The target was a DUF1330 domain-containing protein from Bacteroidota.

Target sequence: MNGNKTFLIVNAVPNMDDMASFQSYLSQIVGIFKQYGGSDFQRFKTVEQIMGQGGIKASAIVEFPNTDAIHQMYASEEFNALNDLRKKAYKQEVDLMICEAL

Starting nanobody sequence: QVQLVESGGGMVQPGGSLRLSCAASGFTFSDYIDSWVRRAPGKGPEWVSVIDSAFDSTSYADSVEGRFTISRDNAKNTLYLQMNSLKPEDTALYYCARLVFDSNDAIDYWGQGTQVTVSS

Every structure and every verdict on binding here came from computational prediction, and none from measurement.

The first variant carried Ile33Asp in the binder's CDR1 (numbering is sequential along each chain), and it ranked worse than the starting design. Ile33 had rested against the target's Phe22. With aspartate there, the complex could not be modelled with confidence, so there were no new contacts to read. A likely cause was the cost of placing a charge beside a nonpolar ring. The starting design remained the incumbent.

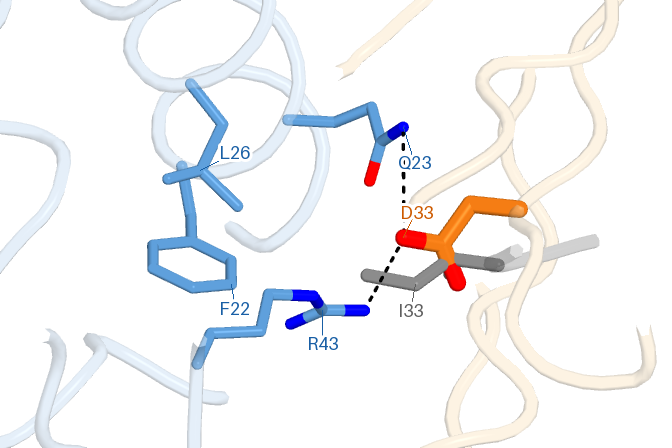
Ile33Asp near the target's Phe22, Gln23 and Leu26, with the old side chain in gray, the new one in orange and target residues in blue. Here and below, any dashes link polar atoms that lie close in one sampled model; a bond that most other predictions lack is treated as absent in the text.

With Asp108Tyr in CDR3, predicted affinity rose sharply. The aspartate had only grazed Gln23 and Ser27, which lie one turn apart on a target helix. Tyrosine packed against both and formed a hydrogen bond to Gln23, so its broad ring and polar tip appeared to suit this uncharged, polar surface. Elsewhere, the binder's Ser57 and Ser103 gained contact with the target's Met19 and Asp40, respectively. This variant became the incumbent.

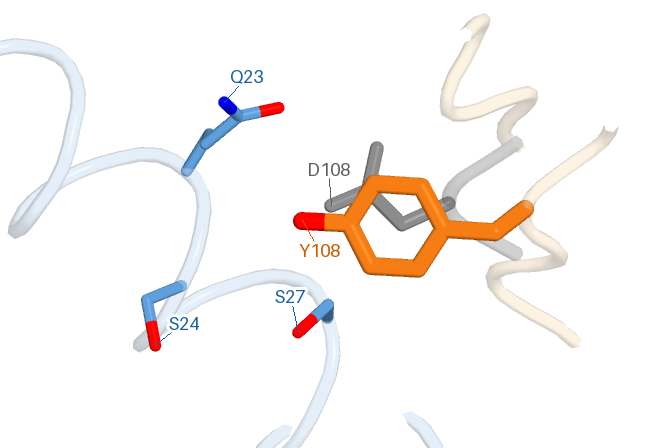
Asp108Tyr beside the target's Gln23, Ser24 and Ser27.

Asp105Glu, also in CDR3, left the ranking about where it was. Both acids lay against the target's Lys34 and formed a salt bridge with it, and the binder's Ala106 picked up a contact with the target's Ser27. Lysine is long and flexible, which probably let it meet a carboxylate at either distance. The incumbent kept Asp105.

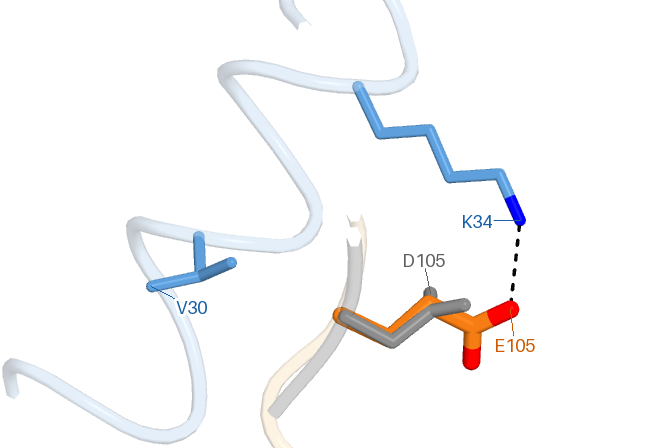
Asp105Glu with the target's Val30 and Lys34.

The CDR3 substitution Phe101Trp scored far below the incumbent. Phe101 had sat among the target's Leu26, Val30, Phe41 and Arg43, a largely hydrophobic patch spanning helix and strand. Tryptophan touched the same residues, but the binder's Ser103 lost its packing against the target's Asp40, as did Tyr108 against the target's Gln23. The larger ring may have fitted only by displacing the surrounding loop.

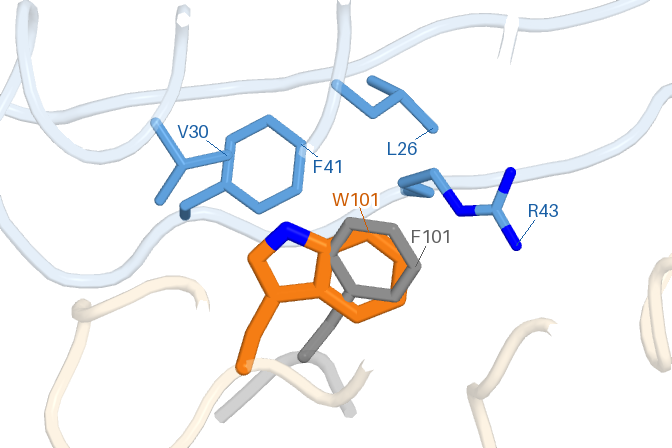
Phe101Trp among the target's Leu26, Val30, Phe41 and Arg43.

At the same position, Phe101Tyr underperformed badly in silico. No reliable binding arrangement emerged, so the fate of the phenylalanine's contacts was unknown. Tyrosine adds only a hydroxyl, but burying one without a hydrogen-bond partner is costly. Taken with the tryptophan result, this suggested a site with little tolerance for extra size or polarity, and Phe101 stayed.

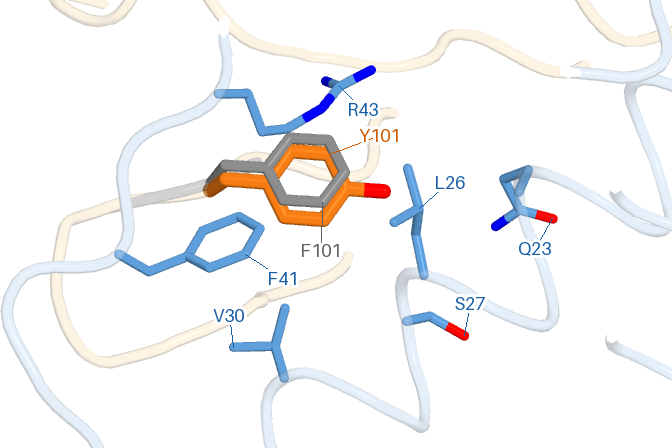
Phe101Tyr shown with target residues including Leu26, Val30, Phe41 and Arg43.

For Leu99Tyr in CDR3, the predicted effect was strongly negative. Leucine had lain against the target's Gln23 and Ser27. Tyrosine kept the Ser27 contact and hydrogen-bonded to that residue's backbone, but gave up Gln23. The binder's Ser103 also gained a backbone hydrogen bond to the target's Lys34. In CDR2, however, Val50 came away from the target's Met19 and Ala20, and Ser59 lost its bond to the Met19 backbone. The bulkier residue may have tilted the binder, costing more than the new bonds returned.

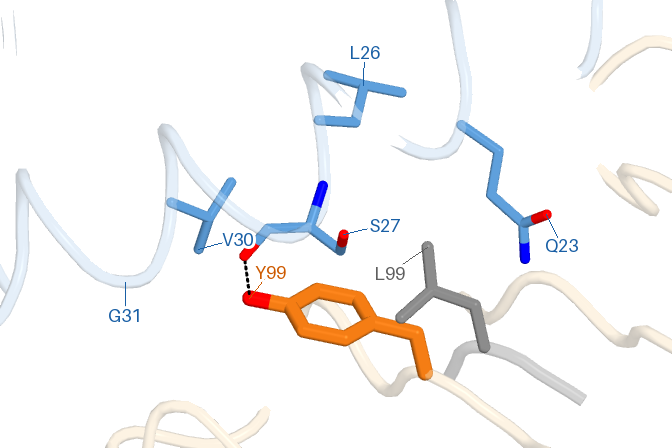
Leu99Tyr beside the target's Gln23, Leu26, Ser27 and Val30.

Ser103Asn in CDR3 scored about level with the incumbent. Either residue formed backbone-to-backbone hydrogen bonds with the target's Asp40 and Phe41, and losing serine's packing against Asp40 made no evident difference. Such bonds use no side-chain atoms, which plausibly explained the tolerance. The substitution was not carried forward.

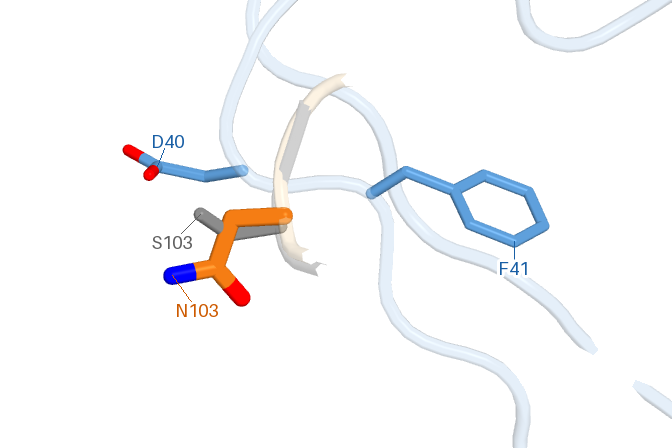
Ser103Asn next to the target's Asp40 and Phe41.

Ile51Leu + Ser57Gly + Thr58Leu + Tyr108Ala, spanning CDR2 and CDR3, ranked far worse. Binder positions 51 and 58 had little contact with the target before or after. Glycine at 57 gave up serine's packing against the target's Met19, and alanine at 108 lost all that tyrosine had made with the target's Gln23 and Ser27. Gains elsewhere, including a hydrogen bond from framework Trp47 to that glutamine, did not compensate. Given its earlier benefit, the missing tyrosine was the leading suspect, though the four effects could not be separated.

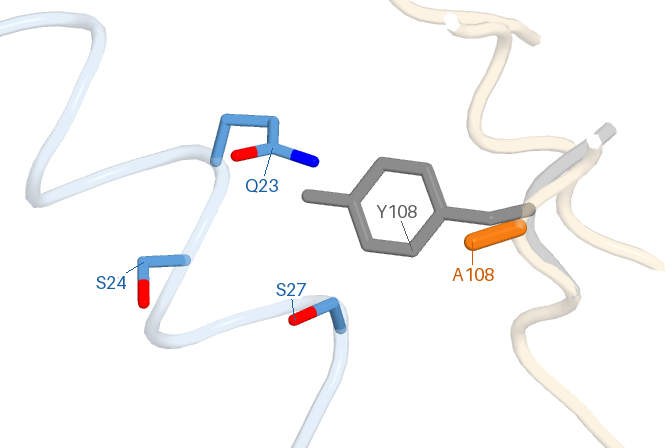
Tyr108Ala with the target's Gln23, Ser24 and Ser27.

Ile33Phe + Phe55Tyr + Ser57Leu + Tyr108Ala altered all three CDRs, and predicted affinity fell steeply. Phe33 spread over the target's Met19, Phe22, Gln23 and Leu26, where the incumbent's isoleucine met only Gln23. In contrast, Tyr55 kept only the target's Lys45, losing Met16, Phe22 and Ala58, while Leu57 traded the target's Met19 for Met16. Ala108 again made no lasting contact. The binder's Asp52 also lost its salt bridge to the target's Arg43, and Ser59 its bond to the target's Met19 backbone. Broader packing at one position did not rescue the set, and no single substitution could be blamed.

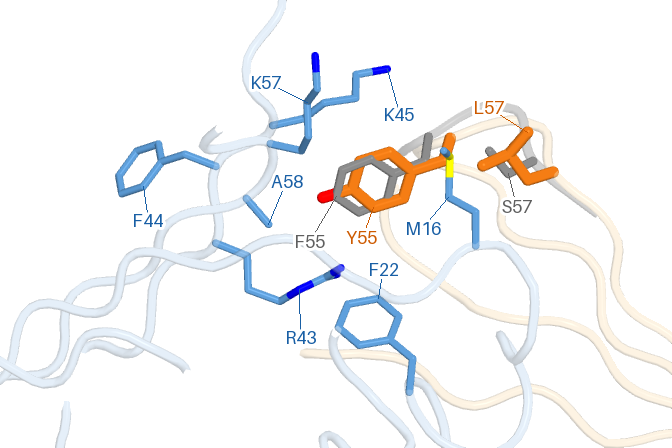
Phe55Tyr and Ser57Leu near the target's Met16, Phe22, Lys45 and Ala58.

Ser103Gly outperformed the incumbent in silico. The backbone hydrogen bonds to the target's Asp40 and Phe41 persisted, serine's packing against Asp40 disappeared, and nothing new formed, so the contacts alone did not explain the gain. Glycine can adopt backbone angles that other residues resist, and it may have let CDR3 pair with the target's backbone under less strain. The new incumbent carried Ser103Gly + Asp108Tyr.

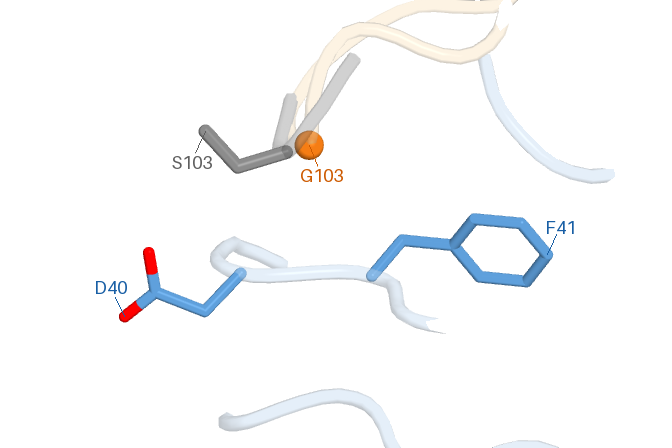
Ser103Gly alongside the target's Asp40 and Phe41.

When Gly103Leu followed, the predicted effect was negative. Leucine preserved the same backbone bonds to the target's Asp40 and Phe41 but added no packing of its own, and a new hydrogen bond between the binder's Ser35 and the target's Gln23 did not make up the difference. Serine, asparagine and leucine had thus all supported the pairing without matching glycine, consistent with a position where backbone freedom mattered most. Gly103 was retained.

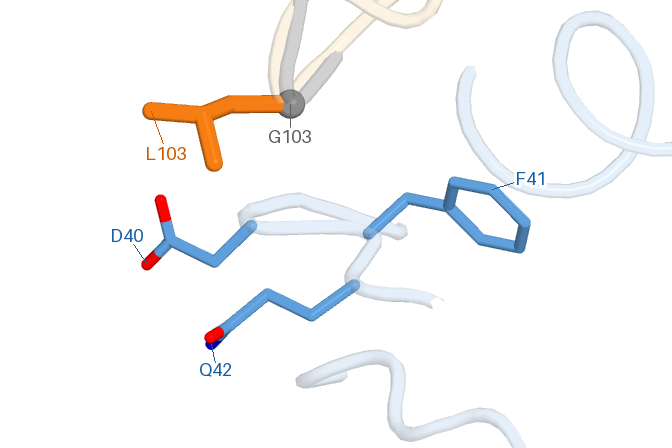
Gly103Leu by the target's Asp40, Phe41 and Gln42.

Val50Glu + Ser57Trp + Ser59His + Asp105Asn scored below the incumbent. In CDR2, Val50 had touched the target's Met19, Ala20 and Gln23, whereas glutamate reached only Ala20. Trp57 added the target's Pro14 to existing contacts with Met16 and Met19, and His59 stayed against Met19 but lost serine's hydrogen bond to its backbone. In CDR3, Asn105 replaced the salt bridge to the target's Lys34 with a hydrogen bond. The binder's Trp47, Phe55 and Leu99 also lost some packing. A charge placed on a nonpolar patch and a charge removed from beside a lysine were both plausible costs, but neither was tested alone.

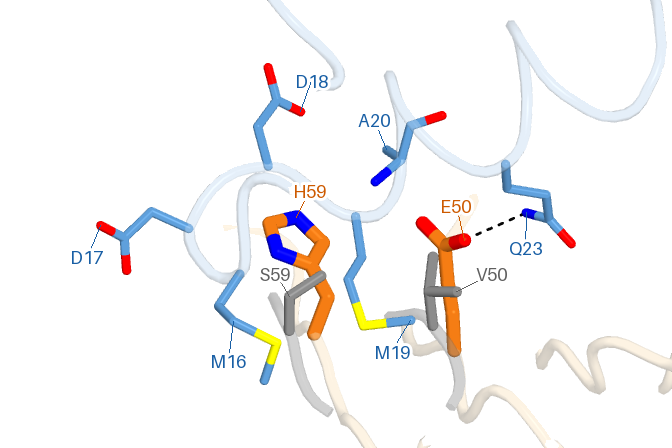
Ser59His and Val50Glu near the target's Asp17, Met19, Ala20 and Gln23.

Asp105Glu was tried again, now alongside Gly103, and predicted affinity was essentially unchanged. The packing and salt bridge with the target's Lys34 survived as before, while the binder's Phe55 gained contact with the target's Phe22. The two acids had now looked interchangeable in two backgrounds, and the incumbent stood.

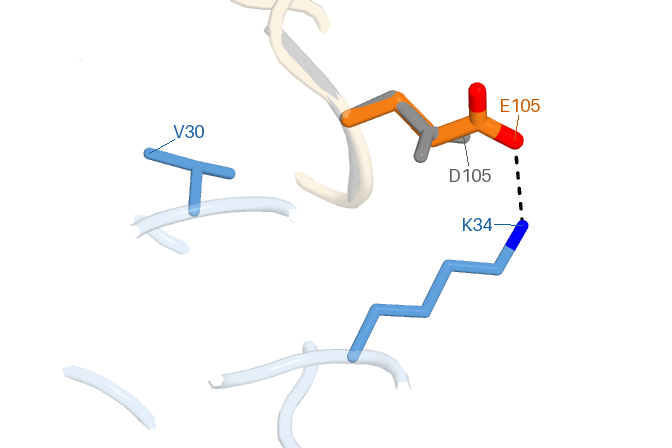
Asp105Glu near Lys34 and Val30 of the target.

Asp52Glu + Ser53Leu + Thr58Ala + Asp105Glu ranked better than the incumbent and replaced it. Glu52 in CDR2 kept the salt bridge to the target's Arg43, and Glu105 kept the one to its Lys34. Binder position 53 still had no stable contact, and position 58 still only brushed the target's Met16 and Met19. Framework Trp47 lost its packing against the target's Gln23, so the contacts offered no clear explanation. Since Asp105Glu alone had been neutral, the gain probably involved CDR2, perhaps through glutamate's longer reach or a change in loop shape. All four substitutions were carried forward.

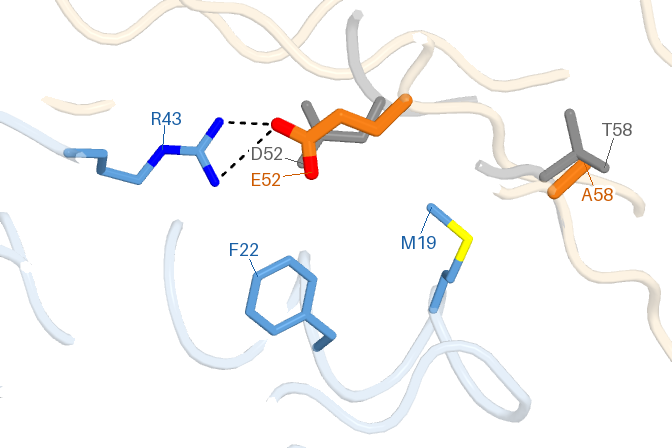
Asp52Glu and Thr58Ala with the target's Met19, Phe22 and Arg43.

The predicted effect of Ser59Asp in CDR2 was roughly neutral. Aspartate preserved both the packing against the target's Met19 and the hydrogen bond to its backbone, but lost contact with the target's Asp17 and brought a negative charge close to its Asp18. Nearby, the binder's Trp47 gained the target's Ala20 and Gln23, while Val50 lost that alanine. These gains and losses may have cancelled, and Ser59 stayed.

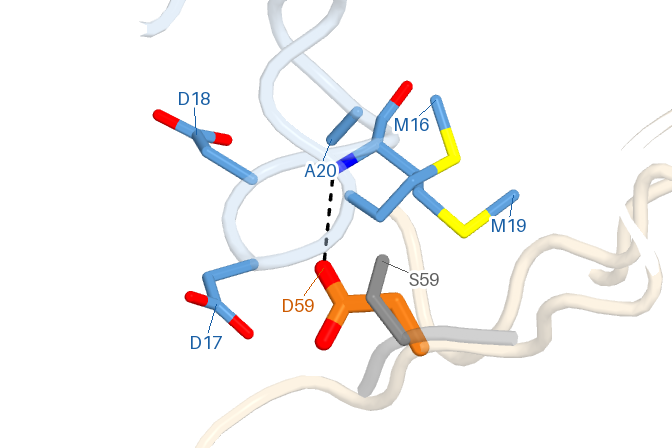
Ser59Asp beside the target's Asp17, Asp18 and Met19.

Asp31Tyr in CDR1 underperformed by a wide margin in silico. Aspartate had formed a salt bridge with the target's Arg43, whereas tyrosine merely lay against it. The binder's Glu52 lost its own bridge to that arginine, and Phe101 and Ser57 lost contact with the target's Phe41 and Met19, respectively. New contacts from the binder's Ser35, Glu52 and Phe55 did not offset this. The arginine seemed to need acidic partners, and a single substitution had deprived it of both.

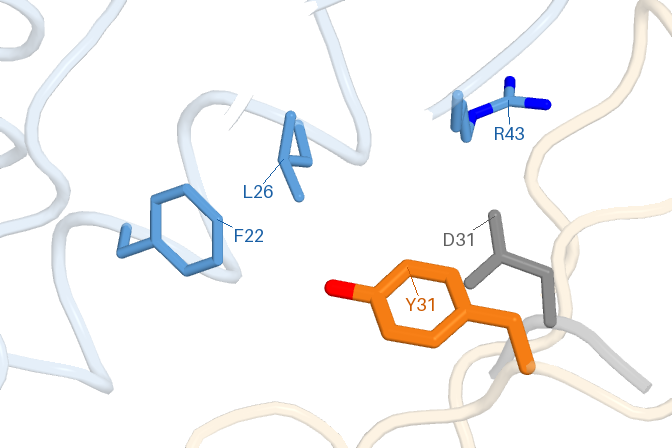
Asp31Tyr with the target's Arg43, Phe22 and Leu26.

With Ile33Asn, the design ranked far worse than the incumbent. Isoleucine had packed against the target's Phe22 and Gln23. Asparagine kept Gln23 and hydrogen-bonded to it, as did the binder's Trp47, but the Phe22 contact vanished, along with that between the binder's Ser57 and the target's Met19. Together with the earlier aspartate result, this suggested that position 33 needed nonpolar surface more than another hydrogen bond.

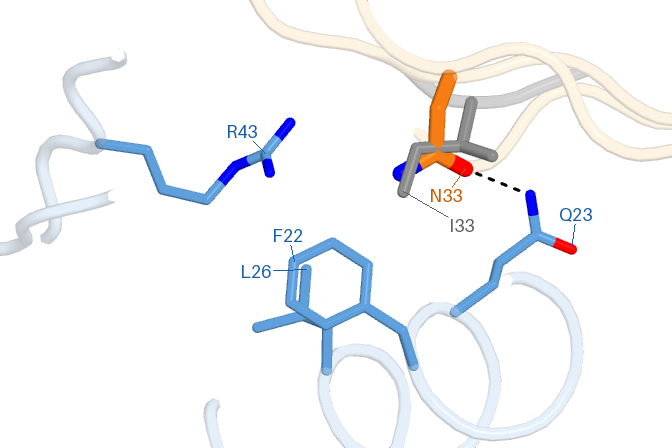
Ile33Asn near the target's Phe22, Gln23 and Leu26.

Ser35Gln + Ser59Lys + Gly103Leu + Tyr108Lys scored far below the incumbent. The binder could not be placed reliably on the target, so only the old contacts were known. Ser35 had scarcely reached the target's Gln23, but Ser59 and Gly103 had bonded to the target's backbone, and Tyr108 had covered its Gln23 and Ser27. Leucine at 103 had already been unfavorable alone, and removing the tyrosine probably added to the damage, although each substitution's share remained unknown.

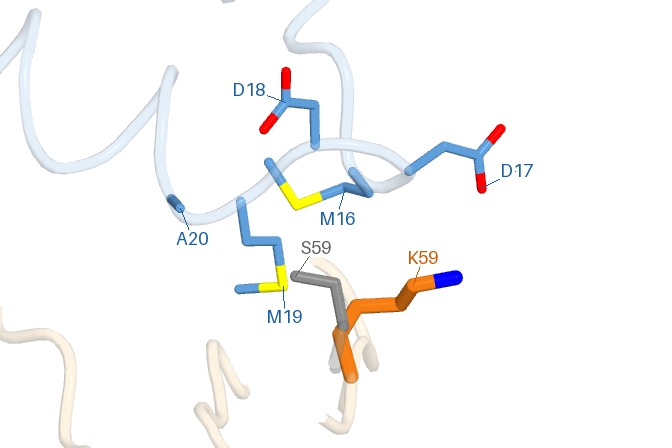
Ser59Lys beside the target's Asp17, Asp18, Met19 and Ala20.

The best design overall carried Asp52Glu + Ser53Leu + Thr58Ala + Ser103Gly + Asp105Glu + Asp108Tyr. It ranked far better than the starting nanobody, and its interface was predicted with confidence.

Final sequence: QVQLVESGGGMVQPGGSLRLSCAASGFTFSDYIDSWVRRAPGKGPEWVSVIELAFDSASYADSVEGRFTISRDNAKNTLYLQMNSLKPEDTALYYCARLVFDGNEAIYYWGQGTQVTVSS

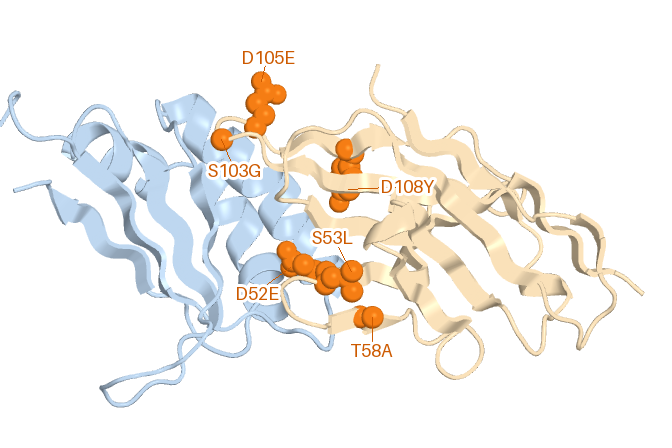
The whole final complex, with the target in pale blue, the binder in pale orange and side chains that differ from the start as orange spheres.

The predictions favored a binder with closely fitted nonpolar side chains at the center of the interface: Phe101 against the target's Leu26, Val30 and Phe41, Ile33 against its Phe22 and Gln23, and Leu99 against its Gln23 and Ser27. Tyrosine at 108, covering that last pair and bonding to the glutamine, gave the clearest single gain. Around this center, they favored acids at binder positions 31 and 52 for the target's Arg43, either acid at 105 for its Lys34, and glycine at 103 for backbone pairing with its Asp40 and Phe41. In CDR2, Val50, Phe55, Ser57 and Ser59 covered the target surface around Met16 and Met19, though only position 59 was varied alone, and there serine and aspartate served about equally.

The changes to avoid, by these predictions, were polar residues at 33, tyrosine at 99, larger or more polar rings at 101, and loss of the acid at 31. Every combination that removed Tyr108 also ranked far worse. An added hydrogen bond or a bigger side chain was no assurance of higher predicted affinity, especially when established contacts elsewhere gave way.